# Tuning a nanobody against a DUF3368 domain-containing protein

The target is a DUF3368 domain-containing protein, or possibly one domain of it. The site combines a hydrophobic patch, formed where helices meet strands, with a rim of glutamines and acidic residues.

Target sequence: MECATMIVSNSTPLINFAAIQRLDILEQLFATIYIPAAVKQEVLVKGAAYNSADEIRNAAFIRTMSIRNVALFNSLRMDLDDGEAEAITLALEQDAELVLLDEAAGRKTAKFHNLTMSGSIGCLATAKQQGLITEIKPILNMMQDKARYWLSKSLYQHVLLKCDELG

Starting nanobody (VHH, 120 residues): EVQVVESGGGLVQPGGSLRLSCAASGFSARFSVYNMGWYRQAPGNQHERVAIIHSSGKTFYPDSVKGRFTISRDNAKNTGYLQMNSLKSEDTAVYYCAALLLRGGMLEYWGQGTQVTVSS

The two are predicted to dock like this:
Amino acid sequence: MECATMIVSNSTPLINFAAIQRLDILEQLFATIYIPAAVKQEVLVKGAAYNSADEIRNAAFIRTMSIRNVALFNSLRMDLDDGEAEAITLALEQDAELVLLDEAAGRKTAKFHNLTMSGSIGCLATAKQQGLITEIKPILNMMQDKARYWLSKSLYQHVLLKCDELG
Amino acid sequence: EVQVVESGGGLVQPGGSLRLSCAASGFSARFSVYNMGWYRQAPGNQHERVAIIHSSGKTFYPDSVKGRFTISRDNAKNTGYLQMNSLKSEDTAVYYCAALLLRGGMLEYWGQGTQVTVSS
């Protein structure tokens, strides 16, 4: 029996790519992404603010899945917002291959639970390596402008250096 | 260590066909959980993904090759394939296969490449 991969995402990576109208990158990297209900509501609300709610709503590759472990969710939401807590809960329940998280608290919690994670930056790096995009820098700049995805100056420079785009 | 090795490249006339093979070994997880991709690079260009087959079986192709190229895999043989039909001079490139494991942090394992040349 062959096992399919499962990728779970929090709100922020989806909003970042939707705000710049590049959900196609995520589809081409992952084929299907699963989100819990709280994440779905958050991305639709925030997508409306960036004029991309219809793109998110119509993205067939983004599938909703309900969590079952409410006790774990309630424990996690003590330190995380509902979307992060639901995404990590779903990822643990499904033994997800990868969970997409951009924010420090969620990433720290996922690491504690030994989840494999990536985020918007990791997706861009992989997309460039696959030749789906030519440069990360203009896309990061659009995400800062359109999605208000702000990186510290040191992180921004580190990412560009690692991707051979510093200059 | 995961290794992938391409074969099947060569010289072909425009309109011709080639089938590339990608033999894979050394996996830390079962081969079926890897995504398999084919990439090409012409001199002076960034490489381009020309086909991917995900572990789910879903495939993607860019418009430049859609309808002409077909990716497939045989999980029992740990092998991926790229059938290239109706070849054009623009398809001339070094073709690489890659195995991609999401669980390992989106780890990619690339082959050494095989030359495909389409000329009259």
């Amino acid at each position: 029996m062959e096992c399919a991969t499962m990728i779970v995402s929090n709100s922020t990576p989806l909003i970042n790519f939707a705000a710049i109208q590049r959900l196609d990158i995520l589809e081409q990297l992952f084929a299907t992404i699963y989100i819990p209900a709280a994440v779905k509501q958050e991305v639709l609300v925030k997508g409306a603010a960036y004029n991309s709610a219809d793109e998110i709503r119509n993205a067939a590759f983004i599938r909703t899945m309900s969590i079952r472990n409410v006790a774990l969710f309630n424990s996690l939401r003590m330190d995380l917002d509902d979307g992060e807590a639901e995404a990590i809960t779903l990822a643990l329940e499904q033994d997800a291959e990868l969970v997409l998280l951009d924010e420090a608290a969620g990433r720290k919690t996922a690491k504690f639970h030994n989840l494999t994670m990536s985020g918007s930056i990791g997706c861009l790096a992989t997309a460039k390596q696959q030749g789906l995009i030519t440069e990360i820098k203009p896309i990061l700049n659009m995400m800062q402008d359109k999605a208000r995805y702000w990186l510290s100056k040191s992180l921004y420079q580190h990412v560009l250096l690692k991707c051979d785009e510093l200059g | 260590e995961v290794q992938v090795v391409e074969s099947g490249g060569g010289l072909v006339q425009p309109g011709g066909s080639l089938r590339l093979s990608c033999a894979a070994s050394g996996f830390s997880a079962r081969f079926s959980v890897y995504n398999m991709g084919w990439y090409r690079q012409a001199p002076g260009n960034q490489h381009e993904r020309v086909a991917i087959i995900h572990s789910s079986g879903k495939t993607f192709y860019p418009d430049s090759v859609k309808g002409r190229f077909t990716i497939s895999r045989d999980n029992a043989k740990n092998t991926g394939y790229l059938q290239m039909n109706s070849l054009k001079s623009e398809d001339t490139a070094v073709y690489y296969c890659a195995a991609l494991l999401l669980r390992g942090g989106m780890l990619e394992y690339w082959g050494q490449g095989t030359q495909v040349t389409v000329s009259s």

Numbering is sequential along each chain and follows no antibody scheme. The target's patch includes Ile7, Phe30, Leu98 and Thr126. Around it lie Glu27 and Gln28 on one helix, Gln129 and Gln130 on another, and Thr5, Asp95 and Glu97 in loops.

All structures and binding effects here are computed rather than measured. Each round is compared with the working design, meaning the best one so far.

## CDR3 and the hydrophobic patch

Round 1 makes L107T in CDR3 and gives a predicted gain. Neither leucine nor threonine keeps a stable contact with the target. Elsewhere, binder His47 and Glu108 stop resting against target Gln129, and binder Arg49 against target Gln28, so the contacts do not explain the improvement. Thr107 joins the working design.

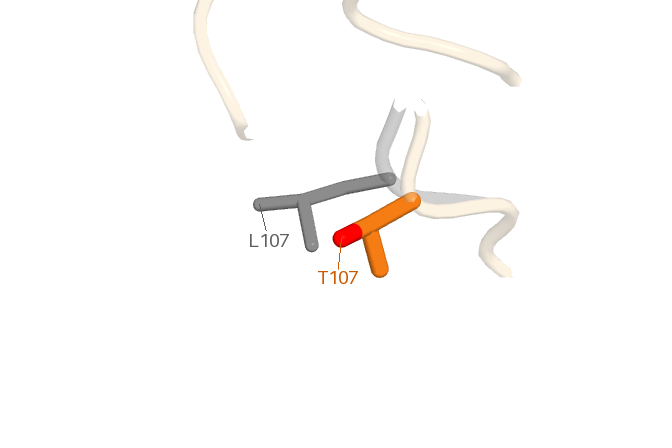
L107T, with the old side chain in gray and the new one in orange; target residues, blue in close-ups, are too distant to be drawn here. Each close-up shows one of several predicted models, with close polar atoms joined by dashes; the text follows the consensus of the predictions, so the two can differ.

Round 2 tries M106I in CDR3, and the result is a large predicted loss. Both side chains lie against target Phe30, Leu98 and Thr126. However, the backbone hydrogen bond to target Thr116 passes from binder Arg103 to Gly104, and binder Glu108 loses its bond to target Gln130. Isoleucine is shorter and branches near the backbone, so the loop may have to shift to reach a surface that flexible methionine fits easily. Met106 stays.

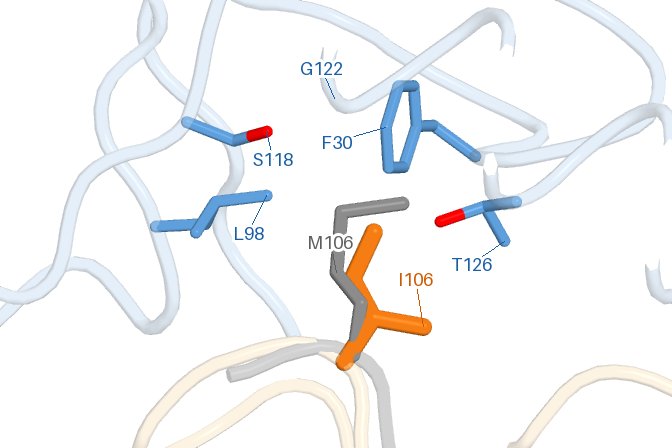
M106I with target Phe30, Leu98, Ser118, Gly122 and Thr126.

In round 3, L102I in CDR3 leaves predicted binding about the same. Leucine contacts target Ile7 and Phe30, whereas isoleucine contacts Ile7 and Leu98, and binder Met106 gives up its own contact with Leu98. This part of the patch seems to accept either aliphatic shape. The working design keeps leucine.

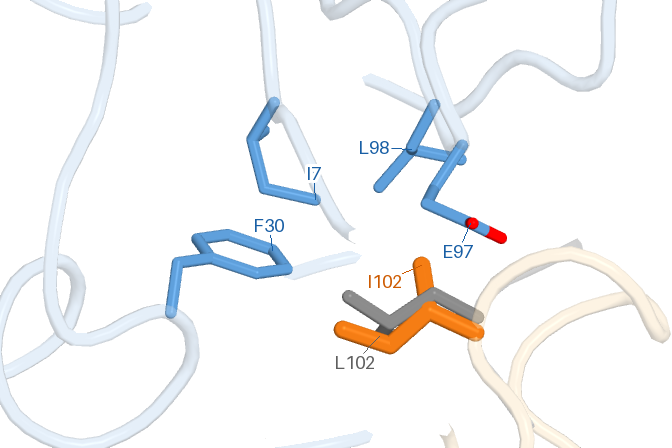
L102I among target Ile7, Phe30, Glu97 and Leu98.

G105N, the CDR3 substitution of round 4, brings a large predicted loss. Glycine and asparagine both only graze target Thr116, while the hydrogen bond from binder Glu108 moves from target Gln130 to Gln129. Those small changes hardly account for the drop. Glycine may allow a loop conformation that is costly for residues with a side chain, and it is retained.

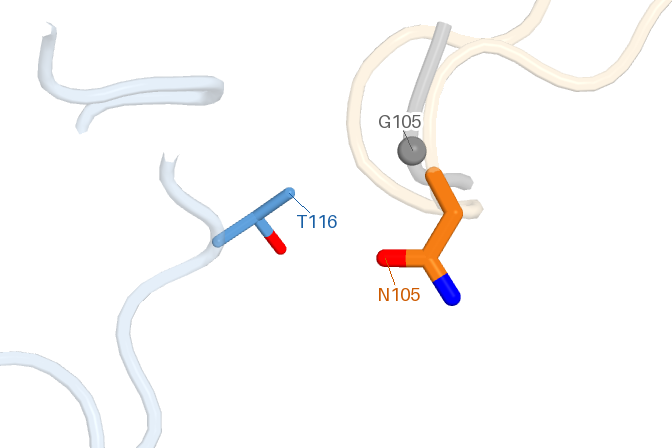
G105N beside target Thr116.

## CDR1, CDR2 and the edge of the site

Round 5 combines A29I/N35D/M106I across CDR1 and CDR3, for a large predicted loss. Beforehand, binder Ala29 has no lasting contact, Asn35 brushes target Leu29, and binder Met106 covers the patch. The variant cannot be placed reliably on the target, so its contacts are unknown. M106I is damaging alone and could be enough, but the effects of the CDR1 substitutions cannot be separated out. None is kept.

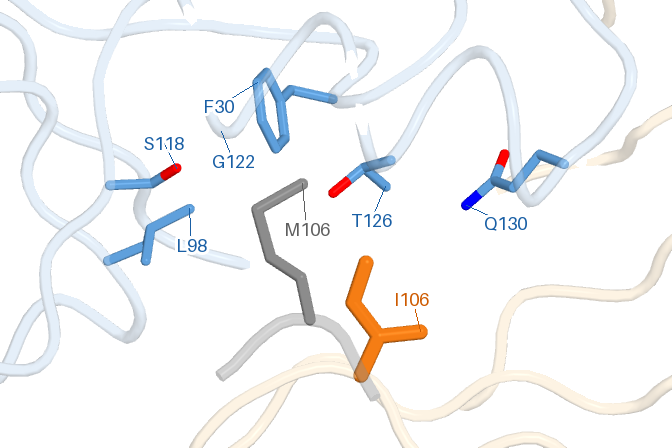
M106I with nearby target residues, including Phe30, Leu98, Thr126 and Gln130.

Round 6 changes each CDR with S32A/S55W/G105A, and the predicted loss is large. In the working design, binder Ser32 makes no stable contact, Ser55 hydrogen-bonds to target Thr5, and binder Gly105 skims target Thr116. Again there is no trustworthy model of the complex. A bulky tryptophan and the removal of the loop glycine are both plausible causes, though neither is isolated. The set is dropped.

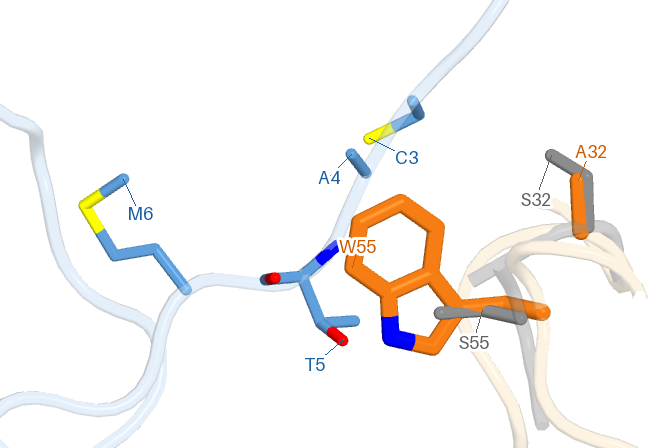
S55W and S32A, with the variant laid onto the earlier design's pose, near target Cys3, Ala4, Thr5 and Met6.

Round 7 tests S55Y alone in CDR2 and produces a large predicted loss. Tyrosine leans on target Thr5 but lacks serine's hydrogen bond to it. Binder Asn35 gains a bond to the backbone of target Leu29, while binder His47 and Arg103 lose theirs to target Gln129 and Thr116, respectively. A large ring here probably nudges the nanobody out of position, which would also fit the tryptophan variant. Ser55 remains.

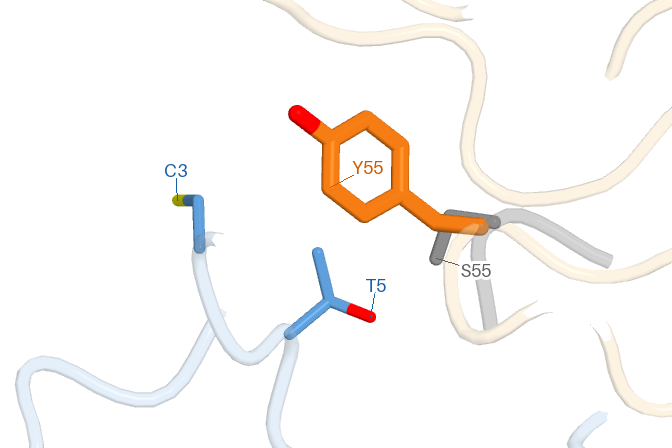
S55Y next to target Cys3 and Thr5.

With N35E in CDR1, round 8 shows no appreciable change in predicted binding. Asparagine lightly touches target Leu29, and glutamate is just as tentative with Leu29 and Phe30. Binder Arg49 and Glu108 regain their packing against target Gln28 and Gln129, respectively. The new carboxylate finds no bonding partner on the target, which may be why it adds nothing, and it is not adopted.

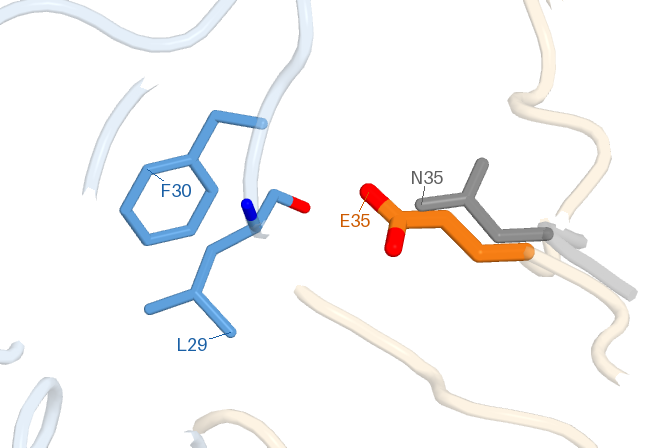
N35E near target Leu29 and Phe30.

## CDR3 at the acidic loop and the glutamine rim

Round 9 puts R103G into CDR3, at a large predicted loss. Arginine forms salt bridges with target Asp95 and Glu97, bonds to the Asp95 backbone and lies along Glu97. Glycine preserves only the main-chain hydrogen bond to target Thr116. Renewed contact between binder Arg49 and target Gln28 does not compensate. Losing the positive charge against this acidic loop is the likely cause, so Arg103 stays.

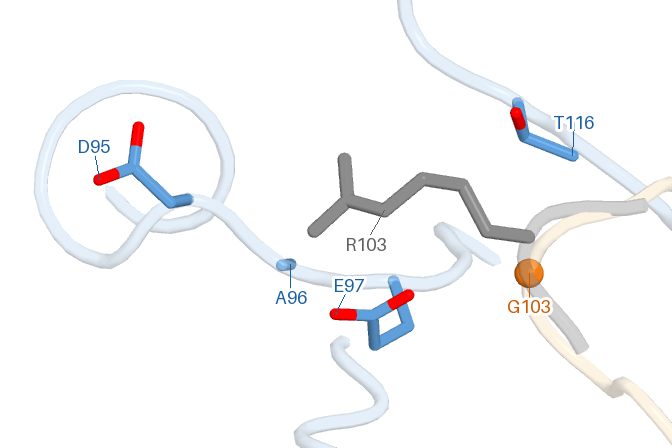
R103G with target Asp95, Ala96, Glu97 and Thr116.

In round 10, E108Q in CDR3 yields a predicted gain. Glutamine keeps glutamate's hydrogen bond to target Gln130 and also settles against that residue, while binder His47 recovers its packing with target Gln129. A neutral amide can both donate and accept hydrogen bonds and is cheaper to bury than a carboxylate, which may suit this rim. Gln108 is carried forward with Thr107.

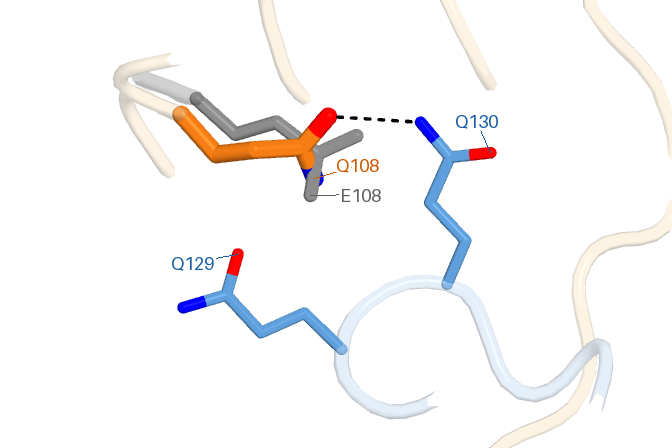
E108Q beside target Gln129 and Gln130.

Round 11 introduces L100F in CDR3, and a large predicted loss follows. Leucine only just reaches target Gln130, whereas phenylalanine presses against it. Binder Tyr39, His54 and Gln108 gain hydrogen bonds, but framework Arg49 loses its bonds to the backbones of target Gln28 and Gln130, and binder His47 loses its packing with target Gln129. With these neighbors, the ring may unsettle the framework's fit. The working design is unchanged.

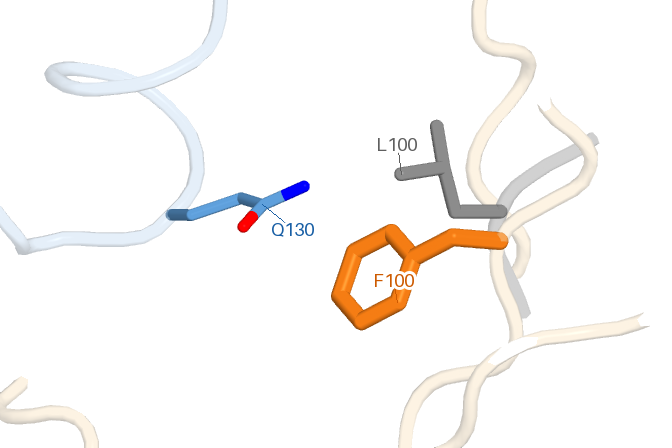
L100F next to target Gln130.

## CDR1 and CDR3 across the site

Round 12 applies Y34N/M36I/L102I to CDR1 and CDR3, and predicted binding holds level. Binder Tyr34 has no persistent contact, while Asn34 comes just within reach of target Thr5, Ile7, Leu29 and Glu97. Binder position 36 stays out of contact either way. Binder Leu102, which now meets target Ile7, Phe30 and Leu98, trades Ile7 for Glu97 on becoming isoleucine. Binder Asn35 and His54 gain bonds to the target backbone as Arg49 loses its own, so the changes may cancel. None is carried forward.

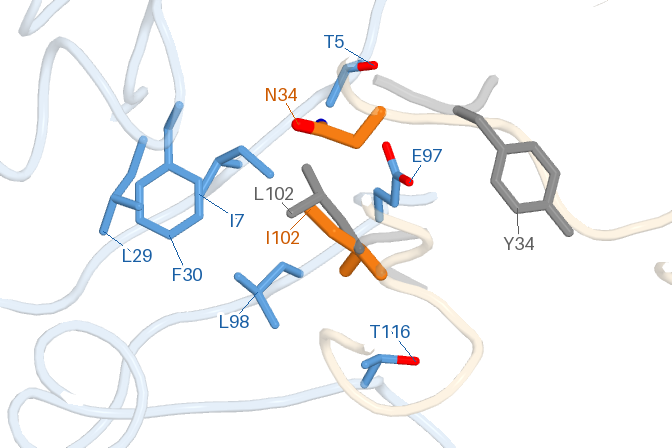
L102I and Y34N with target residues including Thr5, Ile7, Phe30, Glu97 and Leu98.

Round 13 revisits M106I, now alongside Gln108, and gives a large predicted loss. Methionine spans target Phe30, Leu98 and Thr126, but isoleucine holds only Thr126. The backbone bond to target Thr116 again slips from binder Arg103 to Gly104. Seeing this in both backgrounds suggests that the position needs methionine's reach and flexibility as well as its hydrophobicity. Met106 is kept.

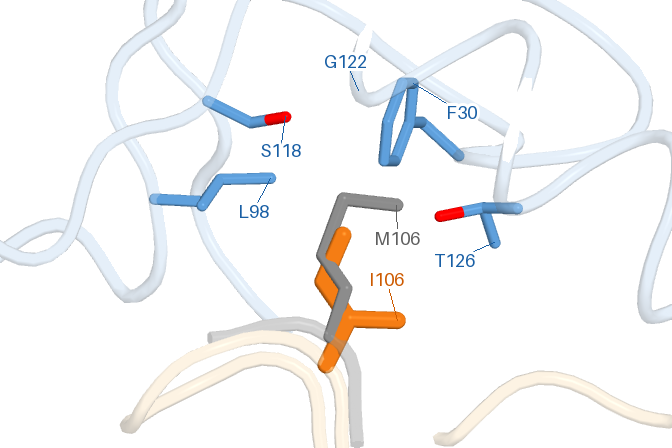
M106I shown against target Phe30, Leu98, Ser118, Gly122 and Thr126.

Y34N alone, in round 14, is essentially neutral for predicted binding. Unlike tyrosine, this CDR1 asparagine makes glancing contact with target Thr5, Ile7 and Leu29. Binder Asn35 gains hydrogen bonds to target Leu29 and Gln130, and binder His54 to target Gln28, while framework His47 and Arg49 lose bonds to the target backbone. This looks like an even trade between framework and loops, and the working design stays as it is.

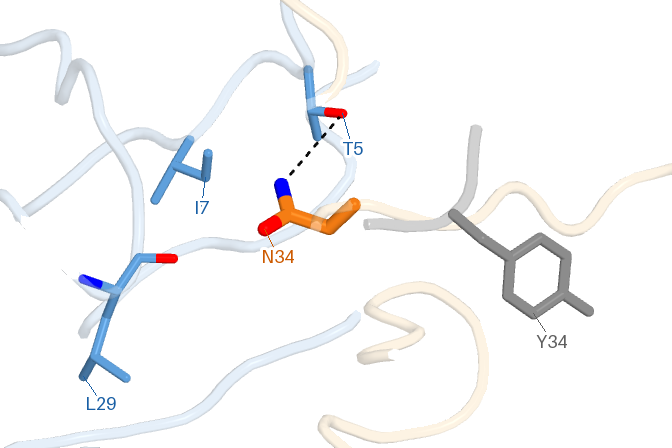
Y34N near target Thr5, Ile7 and Leu29.

Round 15 joins Y34N/N35Q/L100F across CDR1 and CDR3, and the outcome is a predicted gain. Where tyrosine had no stable contact, binder Asn34 hydrogen-bonds to target Thr5 and Glu97. Binder Gln35 replaces a faint touch on target Leu29 with bonds to target Gln130 and the Gln28 backbone. Binder Phe100 rests on target Thr126, whereas leucine only grazed Gln130. Binder Ser32 and His54 also gain bonds, to target Glu97 and Gln28 respectively, as framework His47 and Arg49 give up contacts.

Since Y34N alone is neutral and L100F alone is a large predicted loss, context appears to matter. Glutamine's longer arm may bridge the two target helices and let the ring settle on Thr126 instead of Gln130. N35Q is never tested alone, however, so the credit belongs to the combination, and all three are kept.

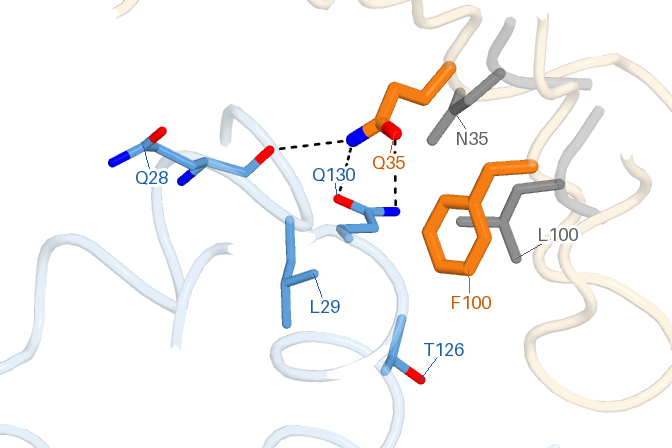
N35Q and L100F with target Gln28, Leu29, Thr126 and Gln130.

## The whole interface

The best design overall is Y34N/N35Q/L100F/L107T/E108Q, a large predicted gain over the start, with a confidently modelled interface.

Final sequence: EVQVVESGGGLVQPGGSLRLSCAASGFSARFSVNQMGWYRQAPGNQHERVAIIHSSGKTFYPDSVKGRFTISRDNAKNTGYLQMNSLKSEDTAVYYCAAFLLRGGMTQYWGQGTQVTVSS

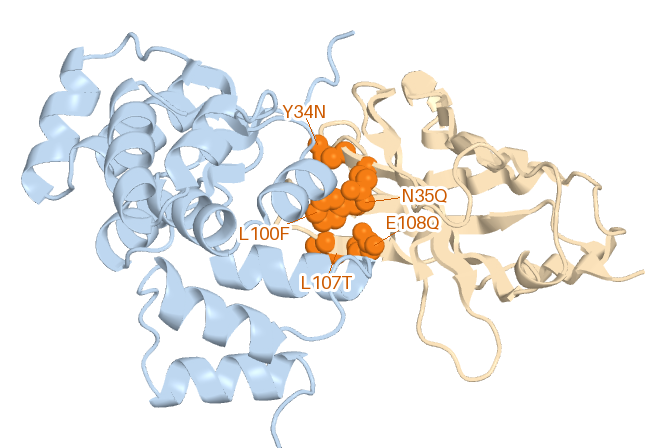
The whole final complex, with the target in pale blue, the binder in pale orange and side chains that differ from the start as orange spheres.

The predictions favor a binder that covers the hydrophobic patch with flexible Met106 and an aliphatic residue at 102, either leucine or isoleucine. They also favor positively charged Arg103 facing target Asp95 and Glu97, glycine at binder position 105, and small, polar Ser55 beside target Thr5. Binder Thr107 is preferred to leucine for reasons the contacts leave open.

Around the rim, the preference is for neutral amides: binder Gln108 at target Gln130, and binder Asn34 and Gln35 taken as a set with Phe100. Binder Arg49, His54, Lys58 and Phe60 line the target stretch from Glu27 to Ala31, though no substitution tests them.

On these predictions, the things to avoid in the binder are isoleucine at 106, stripping the side chain from Arg103, replacing Gly105, an aromatic ring at 55, and Phe100 without its accompanying CDR1 substitutions.